Researcher: The target is a DUF4258 domain-containing protein from Phycisphaerae, and the binder is a nanobody. Each chain is numbered sequentially from its first residue.
Target sequence: MRGMDAKARRALRTIRGCVRSERYIVLPHFTQQMDRRGLFWPDVLAVLDDPAEVKAQGFDRFSRRKWILTGTAADGLGVEIVCVLDVDERGEVTVFITIY
Starting binder sequence: EVQLVESGGGLVRAGGSLRLSCAASLRPSPSVIVIAGWFRQDPGKEREFVAAIIWDQSFKSYPDSVKGRFTISKDNARNAVYLQMNNLKPEDTAVYYCAVEPDGGNPPNDDGYWGQGTQVTVSS

Backbone model:
């Protein structure tokens, strides 16, 4: 079992915090992919609560650090959540880009 | 299909201001902008992100190099995006490109998502 490094732990805490405080944005493509996979928001929450892996994956088109959270949906199938962390004047925001 | 037309560039002295405009034409109609942004590039260098706005939430983001000096904004009715550039510096000299990601967006490496650019030159 590979332990999560300090940057990944901070990112996960930030993402969880953003979700709890409703400081997140879900892009239309993310919703579309959830519909295609038969996934619902509780499946996203399950992955955030106990991800198998959290890793940085380069940058998006707007130079924001991408994070991949890998976990399991309620039906046991593997799920990858792609999001970015951004900051405005009020603090951190998580933008959910896509889900596989 | 996306067509983008930038305007508002020019020559300005350091400390001055410029306002860039970008009109987006999206097809098929009606189409929805998801994210809009501005990039800049000098010849021989990599493209540099300058500003972005997530359309529906009006969430704005900037790199440290322009934060506090540049402001992105939008006009829903015109499908237009703007960049107000204040306190300009010689290092802001570049060709500025508008970019738009419509609903059902394409990969980030597709050059068809930005216009032909507008030159900004800041003299010392």
């Amino acid at each position: 079992m590979r332990g999560m490094d300090a940057k990944a732990r901070r990112a996960l805490r930030t993402i969880r915090g953003c979700v709890r405080s409703e400081r997140y944005i879900v892009l239309p493509h993310f919703t579309q992919q959830m519909d295609r996979r038969g996934l619902f928001w509780p499946d996203v929450l399950a992955v955030l609560d106990d991800p198998a892996e959290v890793k940085a994956q380069g940058f998006d088109r707007f130079s924001r650090r991408k994070w991949i959270l890998t976990g399991t949906a309620a039906d046991g199938l593997g799920v990858e959540i792609v999001c970015v962390l951004d900051v405005d004047e009020r603090g951190e925001v998580t933008v959910f880009i896509t889900i596989y | 299909e996306v067509q983008l037309v930038e305007s508002g560039g020019g020559l300005v002295r350091a400390g001055g201001s410029l306002r860039l405009s970008c009109a987006a034409s999206l097809r098929p109609s009606p189409s929805v902008i998801v994210i809009a942004g501005w990039f800049r590039q000098d010849p021989g260098k990599e493209r540099e992100f300058v500003a972005a706005i997530i359309w529906d939430q009006s969430f704005k983001s900037y790199p440290d190099s322009v934060k506090g000096r540049f402001t992105i904004s939008k006009d829903n009715a015109r499908n237009a995006v703007y960049l107000q550039m204040n306190n300009l510096k010689p290092e802001d000299t570049a060709v500025y490109y508008c970019a738009v990601e419509p609903d059902g967006g394409n990969p980030p490496n597709d050059d068809g998502y930005w216009g032909q650019g507008t030159q900004v030159t800041v003299s010392s």
All structures and binding effects discussed here are computed predictions; none has been measured. The first candidate is G37T + D103I, made from the starting design. What do the old residues touch, and how does the pair fare?

Modeller: In the binder's CDR1, Gly37 makes only slight contact with the target's Phe62. In CDR3, the binder's Asp103 hydrogen-bonds to the target's Gln32. The candidate is far inferior to the starting design by the score, so neither substitution is kept. The model gives no reliable placement for Thr37 or Ile103, so their contacts can't be read. One plausible factor is that isoleucine's side chain cannot hydrogen-bond to Gln32, but the two changes were not separated.

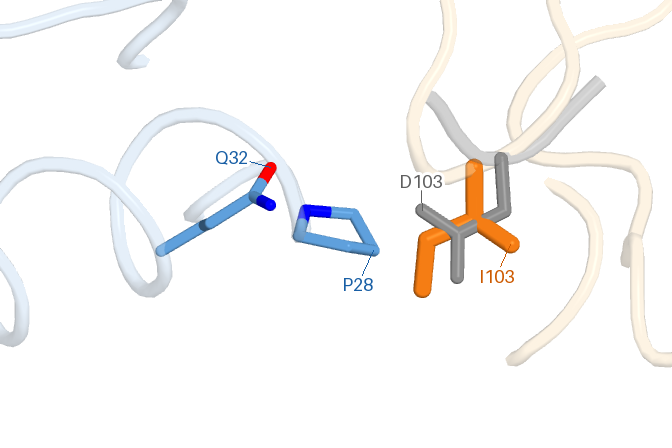
Close-up of D103I, with the old side chain in gray, the new one in orange and the target's Pro28 and Gln32 in blue. Throughout, dashed lines are the polar contacts of just the one model drawn; only those that persist from model to model count as bonds in the text.

Researcher: The starting design is still the best design so far. On it, I54Y replaces a CDR2 isoleucine that sits against the target's Ile25 and Val95. What does tyrosine do there?

Modeller: I54Y is predicted to bind more weakly than the best design so far, and it is dropped. Yet Tyr54 keeps both contacts, adds the target's Leu27 and Arg64, and hydrogen-bonds to Arg64. Elsewhere, the binder's Phe59 reaches the target's Val87, and the backbone of Val100 hydrogen-bonds to the target's Arg61. The contacts don't explain the result.

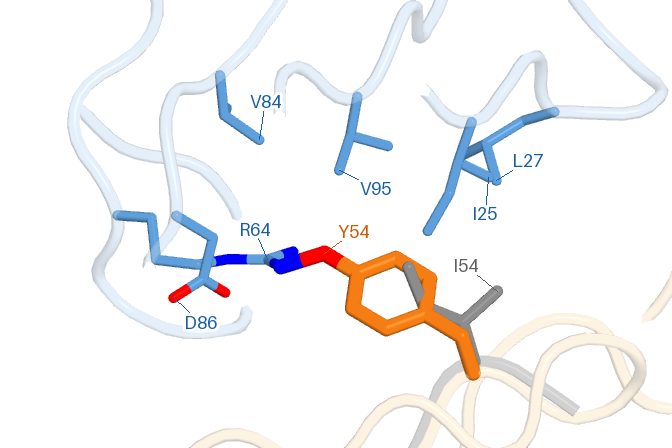
Close-up of I54Y, with the target's Ile25, Leu27, Arg64, Val84, Asp86 and Val95.

Researcher: Now G112M, again on the starting design. The binder's Gly112, in CDR3, has no steady contact with the target. What changes with methionine?

Modeller: This candidate is superior by the score, by a plain margin, and becomes the best design so far. Met112 lies against the target's Arg61 and Phe62. Glycine has no side chain to offer, so the likely gain is the nonpolar surface that methionine brings to Phe62.

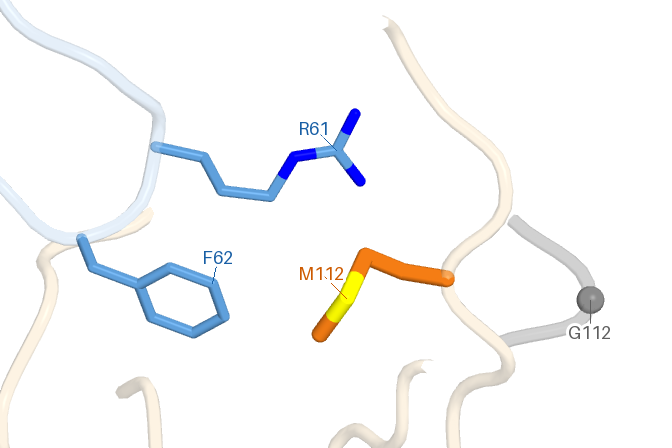
Close-up of G112M, with the old binder laid onto the new pose and the target's Arg61 and Phe62.

Researcher: With G112M carried forward, the next candidate is K60I + M112W. Lys60, in CDR2, has no steady target contact, while Met112 has the two just described. How does it compare?

Modeller: The predicted effect is strongly negative, and G112M alone remains the best design so far. Neither Ile60 nor Trp112 is placed reliably. Tryptophan is much bulkier than methionine and may not fit the same space, though K60I could share the blame.

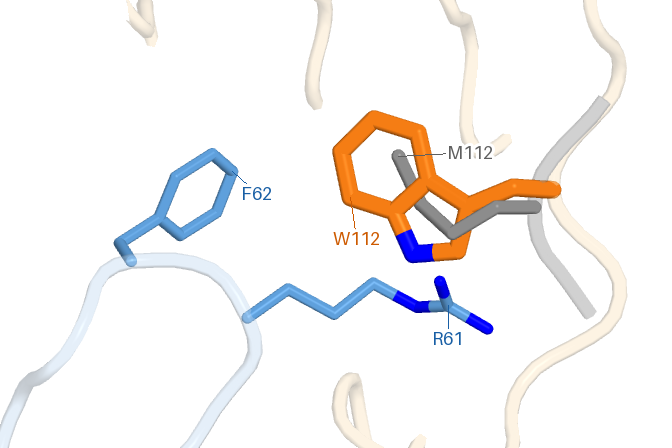
Close-up of M112W, with the target's Arg61 and Phe62.

Researcher: Next is V34F + D110W on the best design so far. What are the old residues doing?

Modeller: The binder's Val34, in CDR1, rests against the target's Pro28. Asp110, in CDR3, makes slight contact with the target's Arg61. With both replaced, the candidate is expected to be a much weaker binder, and the best design so far stands. The model settles on no dependable position for either aromatic residue. Crowding is a reasonable guess, since both side chains grow considerably, but the pair doesn't show which one matters.

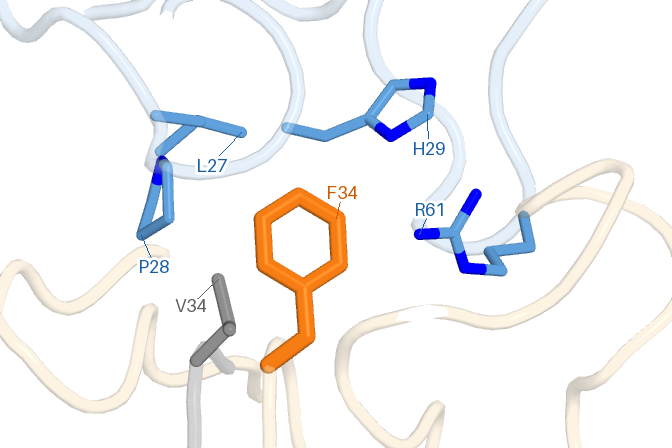
Close-up of V34F, with the target's Leu27, Pro28, His29 and Arg61.

Researcher: Then Q57L + F59T, both in CDR2. Gln57 sits against the target's Ile25, and Phe59 covers Ile25, Asp86, Asp88 and Val93. What follows?

Modeller: Binding is predicted to weaken greatly relative to the best design so far, and both substitutions are discarded. Leu57 and Thr59 have no trustworthy placement. Threonine is smaller and more polar than phenylalanine, so it probably cannot cover the same nonpolar surface. The part played by Q57L stays unknown.

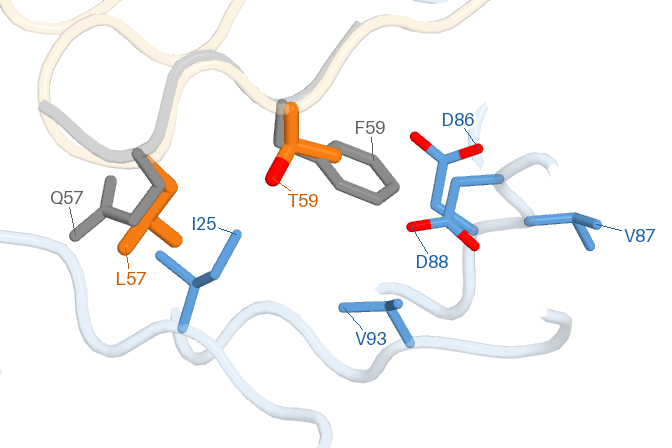
Close-up of F59T and Q57L, with the variant laid onto the earlier design's pose and the target's Ile25, Asp86, Val87, Asp88 and Val93.

Researcher: F59R + P108Y tries a charged residue in that same CDR2 position. The binder's Pro108, in CDR3, has no steady target contact. Could arginine make use of the target's Asp86 and Asp88?

Modeller: Nothing in the prediction supports that. The candidate is far inferior to the best design so far by the score, and neither new residue can be placed with confidence. Arginine's charge may suit the two aspartates, but it is a poor match for Ile25 and Val93. P108Y may also contribute. The best design so far is unchanged.

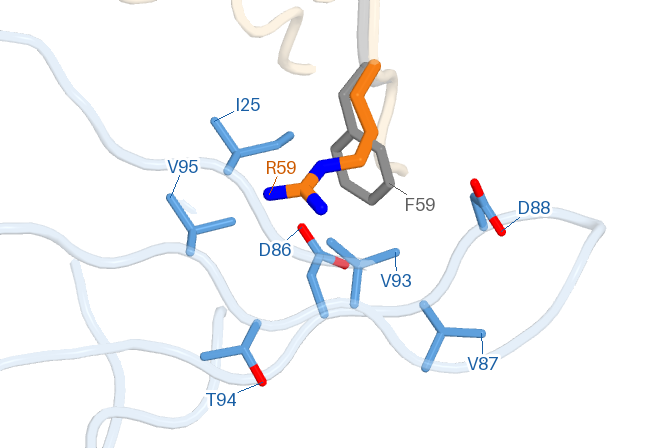
Close-up of F59R, with the variant laid onto the earlier design's pose and the target's Ile25, Asp86, Val87, Asp88, Val93, Thr94 and Val95.

Researcher: Next comes D110G + D111E in CDR3. Both aspartates only graze the target's Arg61. What happens?

Modeller: The predicted effect is negligible, so the best design so far is kept without these substitutions. Gly110 hydrogen-bonds to Arg61 through its backbone, while Glu111 has no steady target contact. Since the original contacts were slight, little was probably at stake.

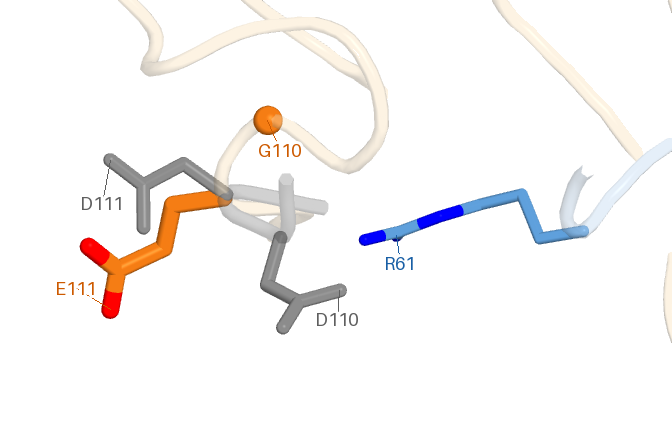
Close-up of D110G and D111E, with the target's Arg61.

Researcher: V34Y + I54V is next. Val34 still rests against the target's Pro28, and Ile54 against Ile25 and Val95. How does the pair do on the best design so far?

Modeller: It is predicted to bind much more weakly, and neither substitution is carried forward. No reliable contacts can be assigned to Tyr34 or Val54. Tyrosine is larger and more polar than valine, while Val54 is smaller than isoleucine, so either change could upset the fit.

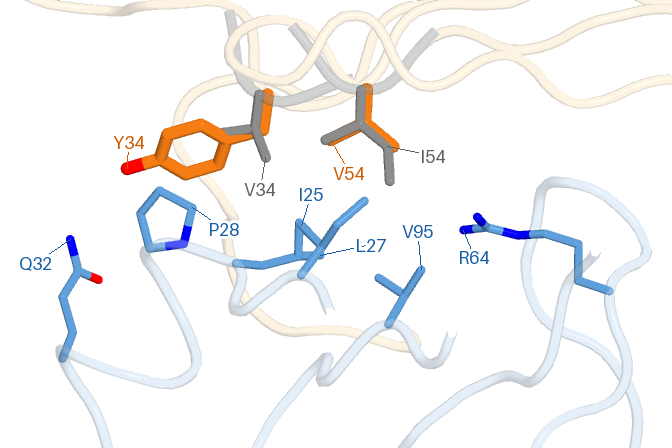
Close-up of I54V and V34Y, with the target's Ile25, Leu27, Pro28, Gln32, Arg64 and Val95.

Researcher: And V34S + D110N? That puts a small polar residue opposite Pro28 and removes the charge of Asp110, which only grazes Arg61.

Modeller: Against the best design so far, this candidate is expected to be a far weaker binder, and it is rejected. The model cannot place Ser34 or Asn110 with confidence. Serine offers less nonpolar surface to Pro28 than valine does, which may matter, but D110N was changed at the same time.

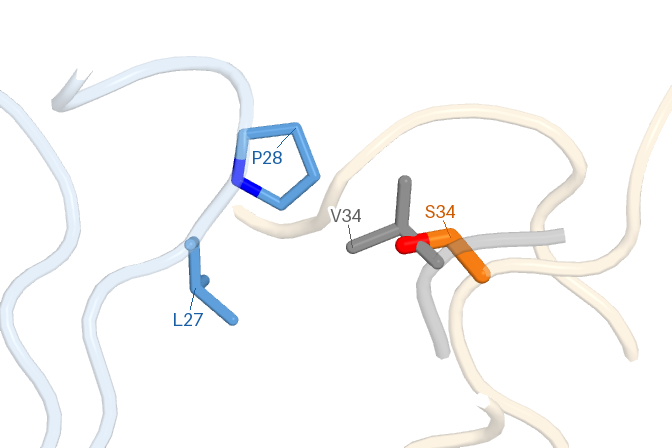
Close-up of V34S, with the target's Leu27 and Pro28.

Researcher: F59L is a single substitution on the best design so far. Phe59 still touches the target's Ile25, Asp86, Asp88 and Val93. Is leucine enough?

Modeller: The predicted effect is negative and large, so Phe59 stays. Leu59 keeps Ile25 and Asp88 but loses Asp86 and Val93. Leucine is nonpolar too, but smaller and without an aromatic ring, so it likely covers too little of this patch.

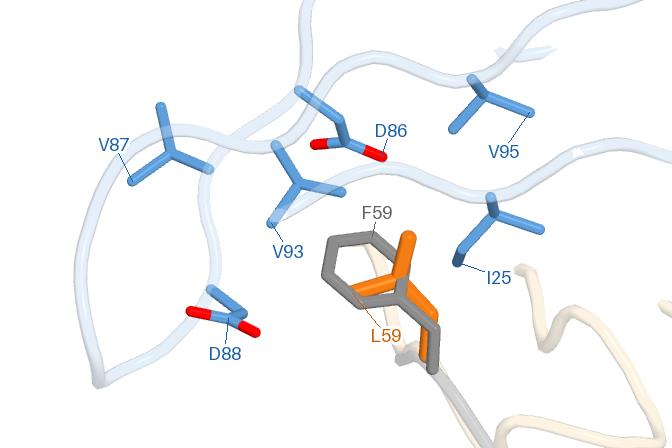
Close-up of F59L, with the target's Ile25, Asp86, Val87, Asp88, Val93 and Val95.

Researcher: Now I35R + A36M in CDR1. The binder's Ile35 lies against the target's Phe62, and Ala36 has no steady contact. What is the result?

Modeller: The pair is predicted to strengthen binding by a large margin, and both substitutions join G112M in the best design so far. Arg35 keeps Phe62, adds Leu27 and forms a salt bridge with the target's Asp60. Met36 only grazes Phe62. Nearby, the binder's Val34 now reaches Leu27, Phe49 reaches Arg64 and Glu101 reaches Arg61. Opposite charges at Arg35 and Asp60 are a likely source of the gain, although A36M was not tested alone.

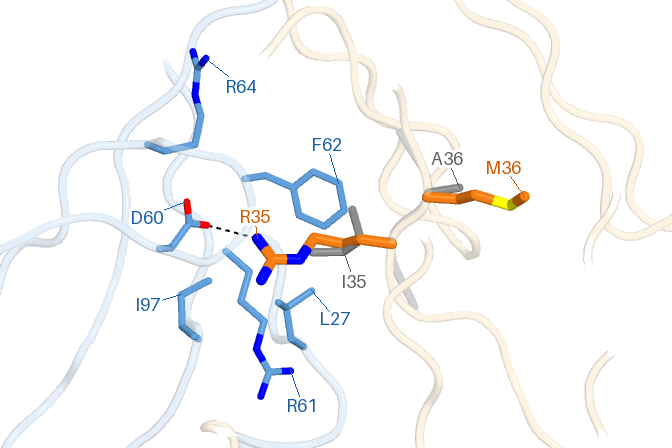
Close-up of I35R and A36M, with the target's Leu27, Asp60, Arg61, Phe62, Arg64 and Ile97.

Researcher: On that design, S61T + N109L changes a CDR2 serine hydrogen-bonded to the target's Asp86 and a CDR3 asparagine in slight contact with Arg61. Does it help?

Modeller: By the score it is inferior to the best design so far, and it is not adopted. Thr61 hydrogen-bonds to both Arg64 and Asp86, and Leu109 still only grazes Arg61. These contacts give no clear reason for the drop.

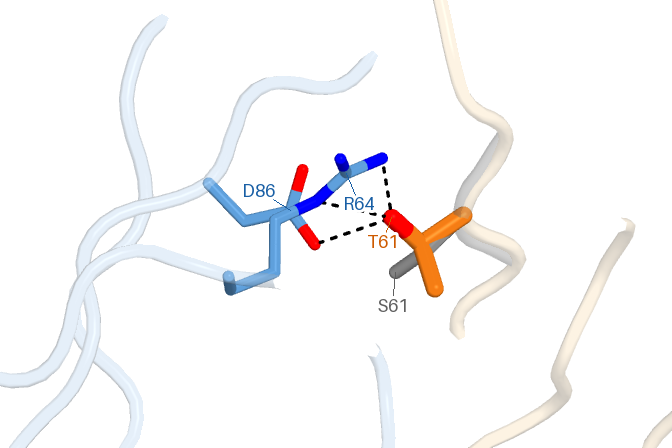
Close-up of S61T, with the target's Arg64 and Asp86.

Researcher: I54F returns to the CDR2 isoleucine, which in the best design so far touches the target's Ile25, Leu27 and Val95. How does phenylalanine compare?

Modeller: It is predicted to bind much more weakly, so Ile54 remains. Phe54 keeps all three contacts, and the binder's Asp110 gains one with Arg61. However, Val34 loses Pro28, Arg35 loses Leu27, and Asp103 loses its hydrogen bond to Gln32. The bulkier ring may be disturbing its neighbours.

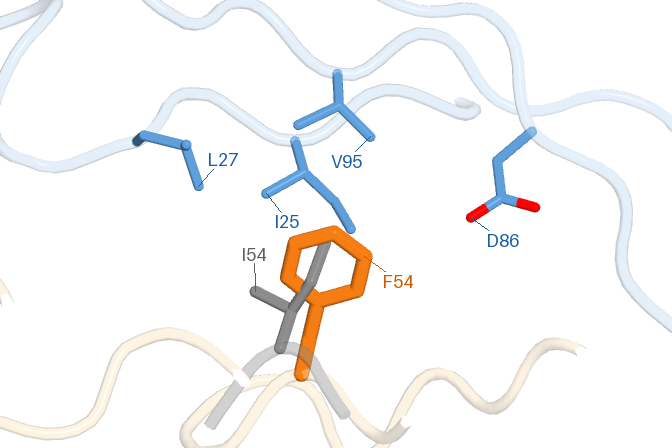
Close-up of I54F, with the target's Ile25, Leu27, Asp86 and Val95.

Researcher: A52W + D103Y is next. The binder's Ala52, in CDR2, sits against the target's Phe62, and Asp103 hydrogen-bonds to Gln32. What do the larger residues do?

Modeller: The candidate is superior by the score, by a plain margin, and both substitutions are carried forward. Trp52 lies against Phe62 and Arg64 and hydrogen-bonds to Asp86. Tyr103 keeps a hydrogen bond to Gln32 and also rests against Gln32 and Pro28. In exchange, the binder's Phe49 loses Phe62 and Ser63, and Pro108 loses a backbone hydrogen bond to Arg61. The larger aromatic surfaces probably outweigh those losses, but the two contributions can't be separated.

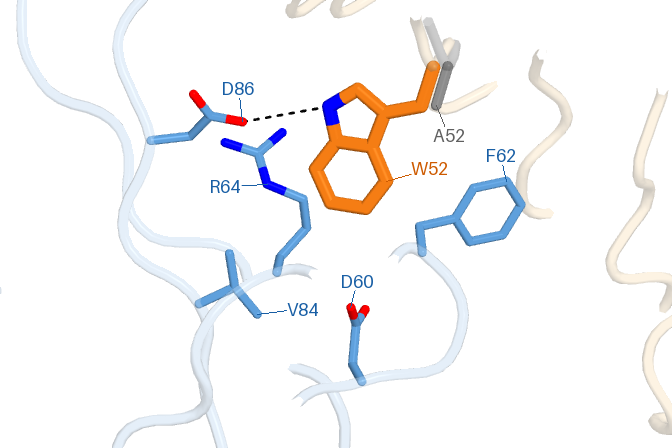
Close-up of A52W, with the target's Asp60, Phe62, Arg64, Val84 and Asp86.

Researcher: I54Y was tried on the starting design. What does it do on the best design so far, where Ile54 touches the target's Ile25 and Val95?

Modeller: Here the predicted effect is strongly negative, and the substitution is refused again. Tyr54 has no dependable placement this time. Tyrosine's extra size may be harder to accommodate beside the new Trp52, though that is only an inference.

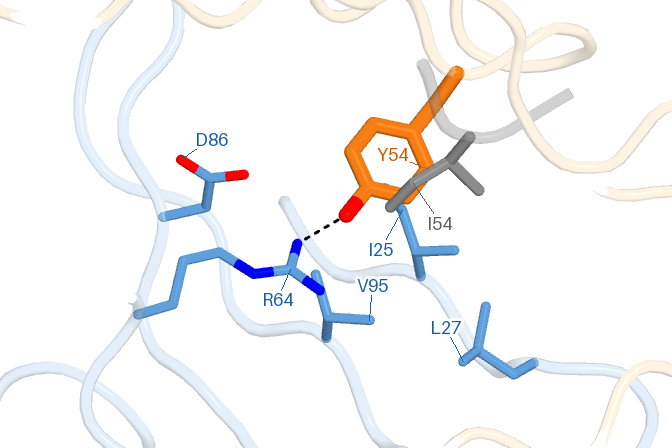
Close-up of I54Y, with the target's Ile25, Leu27, Arg64, Asp86 and Val95.

Researcher: Consider G37A + D110Y. Gly37 grazes the target's Phe62, and Asp110 now hydrogen-bonds to Arg61 through its backbone. What is the outcome?

Modeller: This is expected to be a much weaker binder than the best design so far, which stays as it is. Even so, Ala37 rests against Phe62, Tyr110 touches His29 while keeping the backbone hydrogen bond, and the binder's Phe39 gains Ser63. More contacts accompany a worse prediction, and they don't explain it.

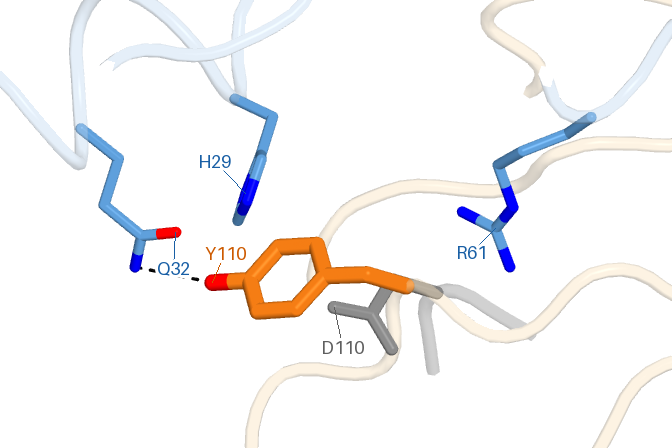
Close-up of D110Y, with the target's His29, Gln32 and Arg61.

Researcher: And V34H + R35Y? Val34 rests against the target's Leu27 and Pro28. Arg35 touches Leu27 and Phe62 and has its salt bridge with Asp60.

Modeller: Binding is predicted to weaken greatly, and neither substitution enters the best design so far. His34 and Tyr35 both lack a reliable placement. Tyrosine lacks the positive charge that pairs with Asp60, a likely cost, but V34H may add its own.

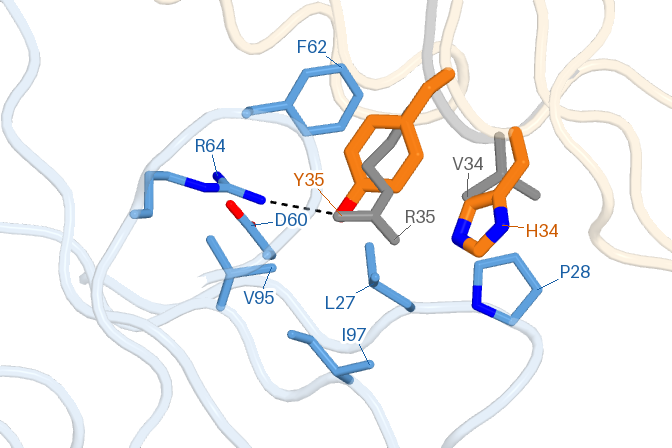
Close-up of R35Y and V34H, with the target's Leu27, Pro28, Asp60, Phe62, Arg64, Val95 and Ile97.

Researcher: Which design stands at the end, and what separates it from the start?

Modeller: The overall best carries I35R + A36M + A52W + D103Y + G112M. It is predicted to bind far more tightly than the starting design, with a confidently modelled interface.
Final binder sequence: EVQLVESGGGLVRAGGSLRLSCAASLRPSPSVIVRMGWFRQDPGKEREFVAWIIWDQSFKSYPDSVKGRFTISKDNARNAVYLQMNNLKPEDTAVYYCAVEPYGGNPPNDDMYWGQGTQVTVSS

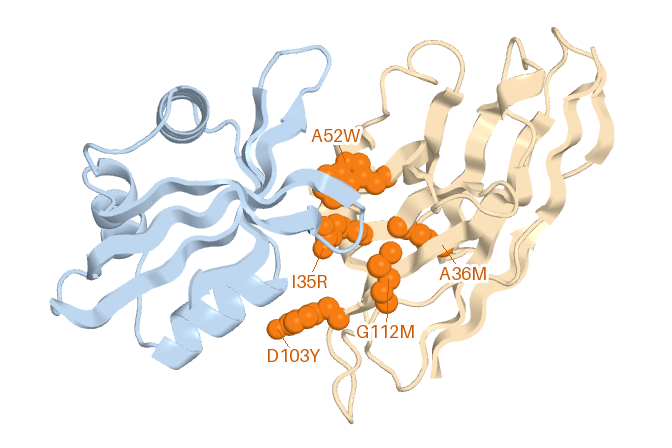
The whole final complex, with the target in pale blue, the binder in pale orange and the side chains that differ from the start as orange spheres.

Researcher: What, then, does this target want from a binder?

Modeller: The predictions favor a nonpolar core matched closely in size. Phe59 carries much of it, covering the target's Ile25 and Val93 beside Asp86 and Asp88. Leucine alone fares far worse there, and threonine and arginine fail in pairs. Ile54 suits Ile25 and Val95: tyrosine and phenylalanine are both disfavored, and valine fails alongside V34Y. Val34 belongs against Leu27 and Pro28, as far as paired candidates can show, since every one that replaces it scores far worse.

Around that core, charge and polarity should match the target. A positive residue at 35 suits Asp60, and Tyr103 can combine aromatic surface with a hydrogen bond to Gln32. Trp52 appears to suit Phe62, Arg64 and Asp86. Support for these three comes from paired substitutions, so their separate shares are uncertain. Met112, tested alone, is favored against Arg61 and Phe62, whereas tryptophan there fails alongside K60I.

What to avoid is bulk at 54, a smaller or charged residue at 59, and the assumption that more contacts mean a better score. I54Y on the starting design and G37A + D110Y both add contacts and are still predicted to bind more weakly.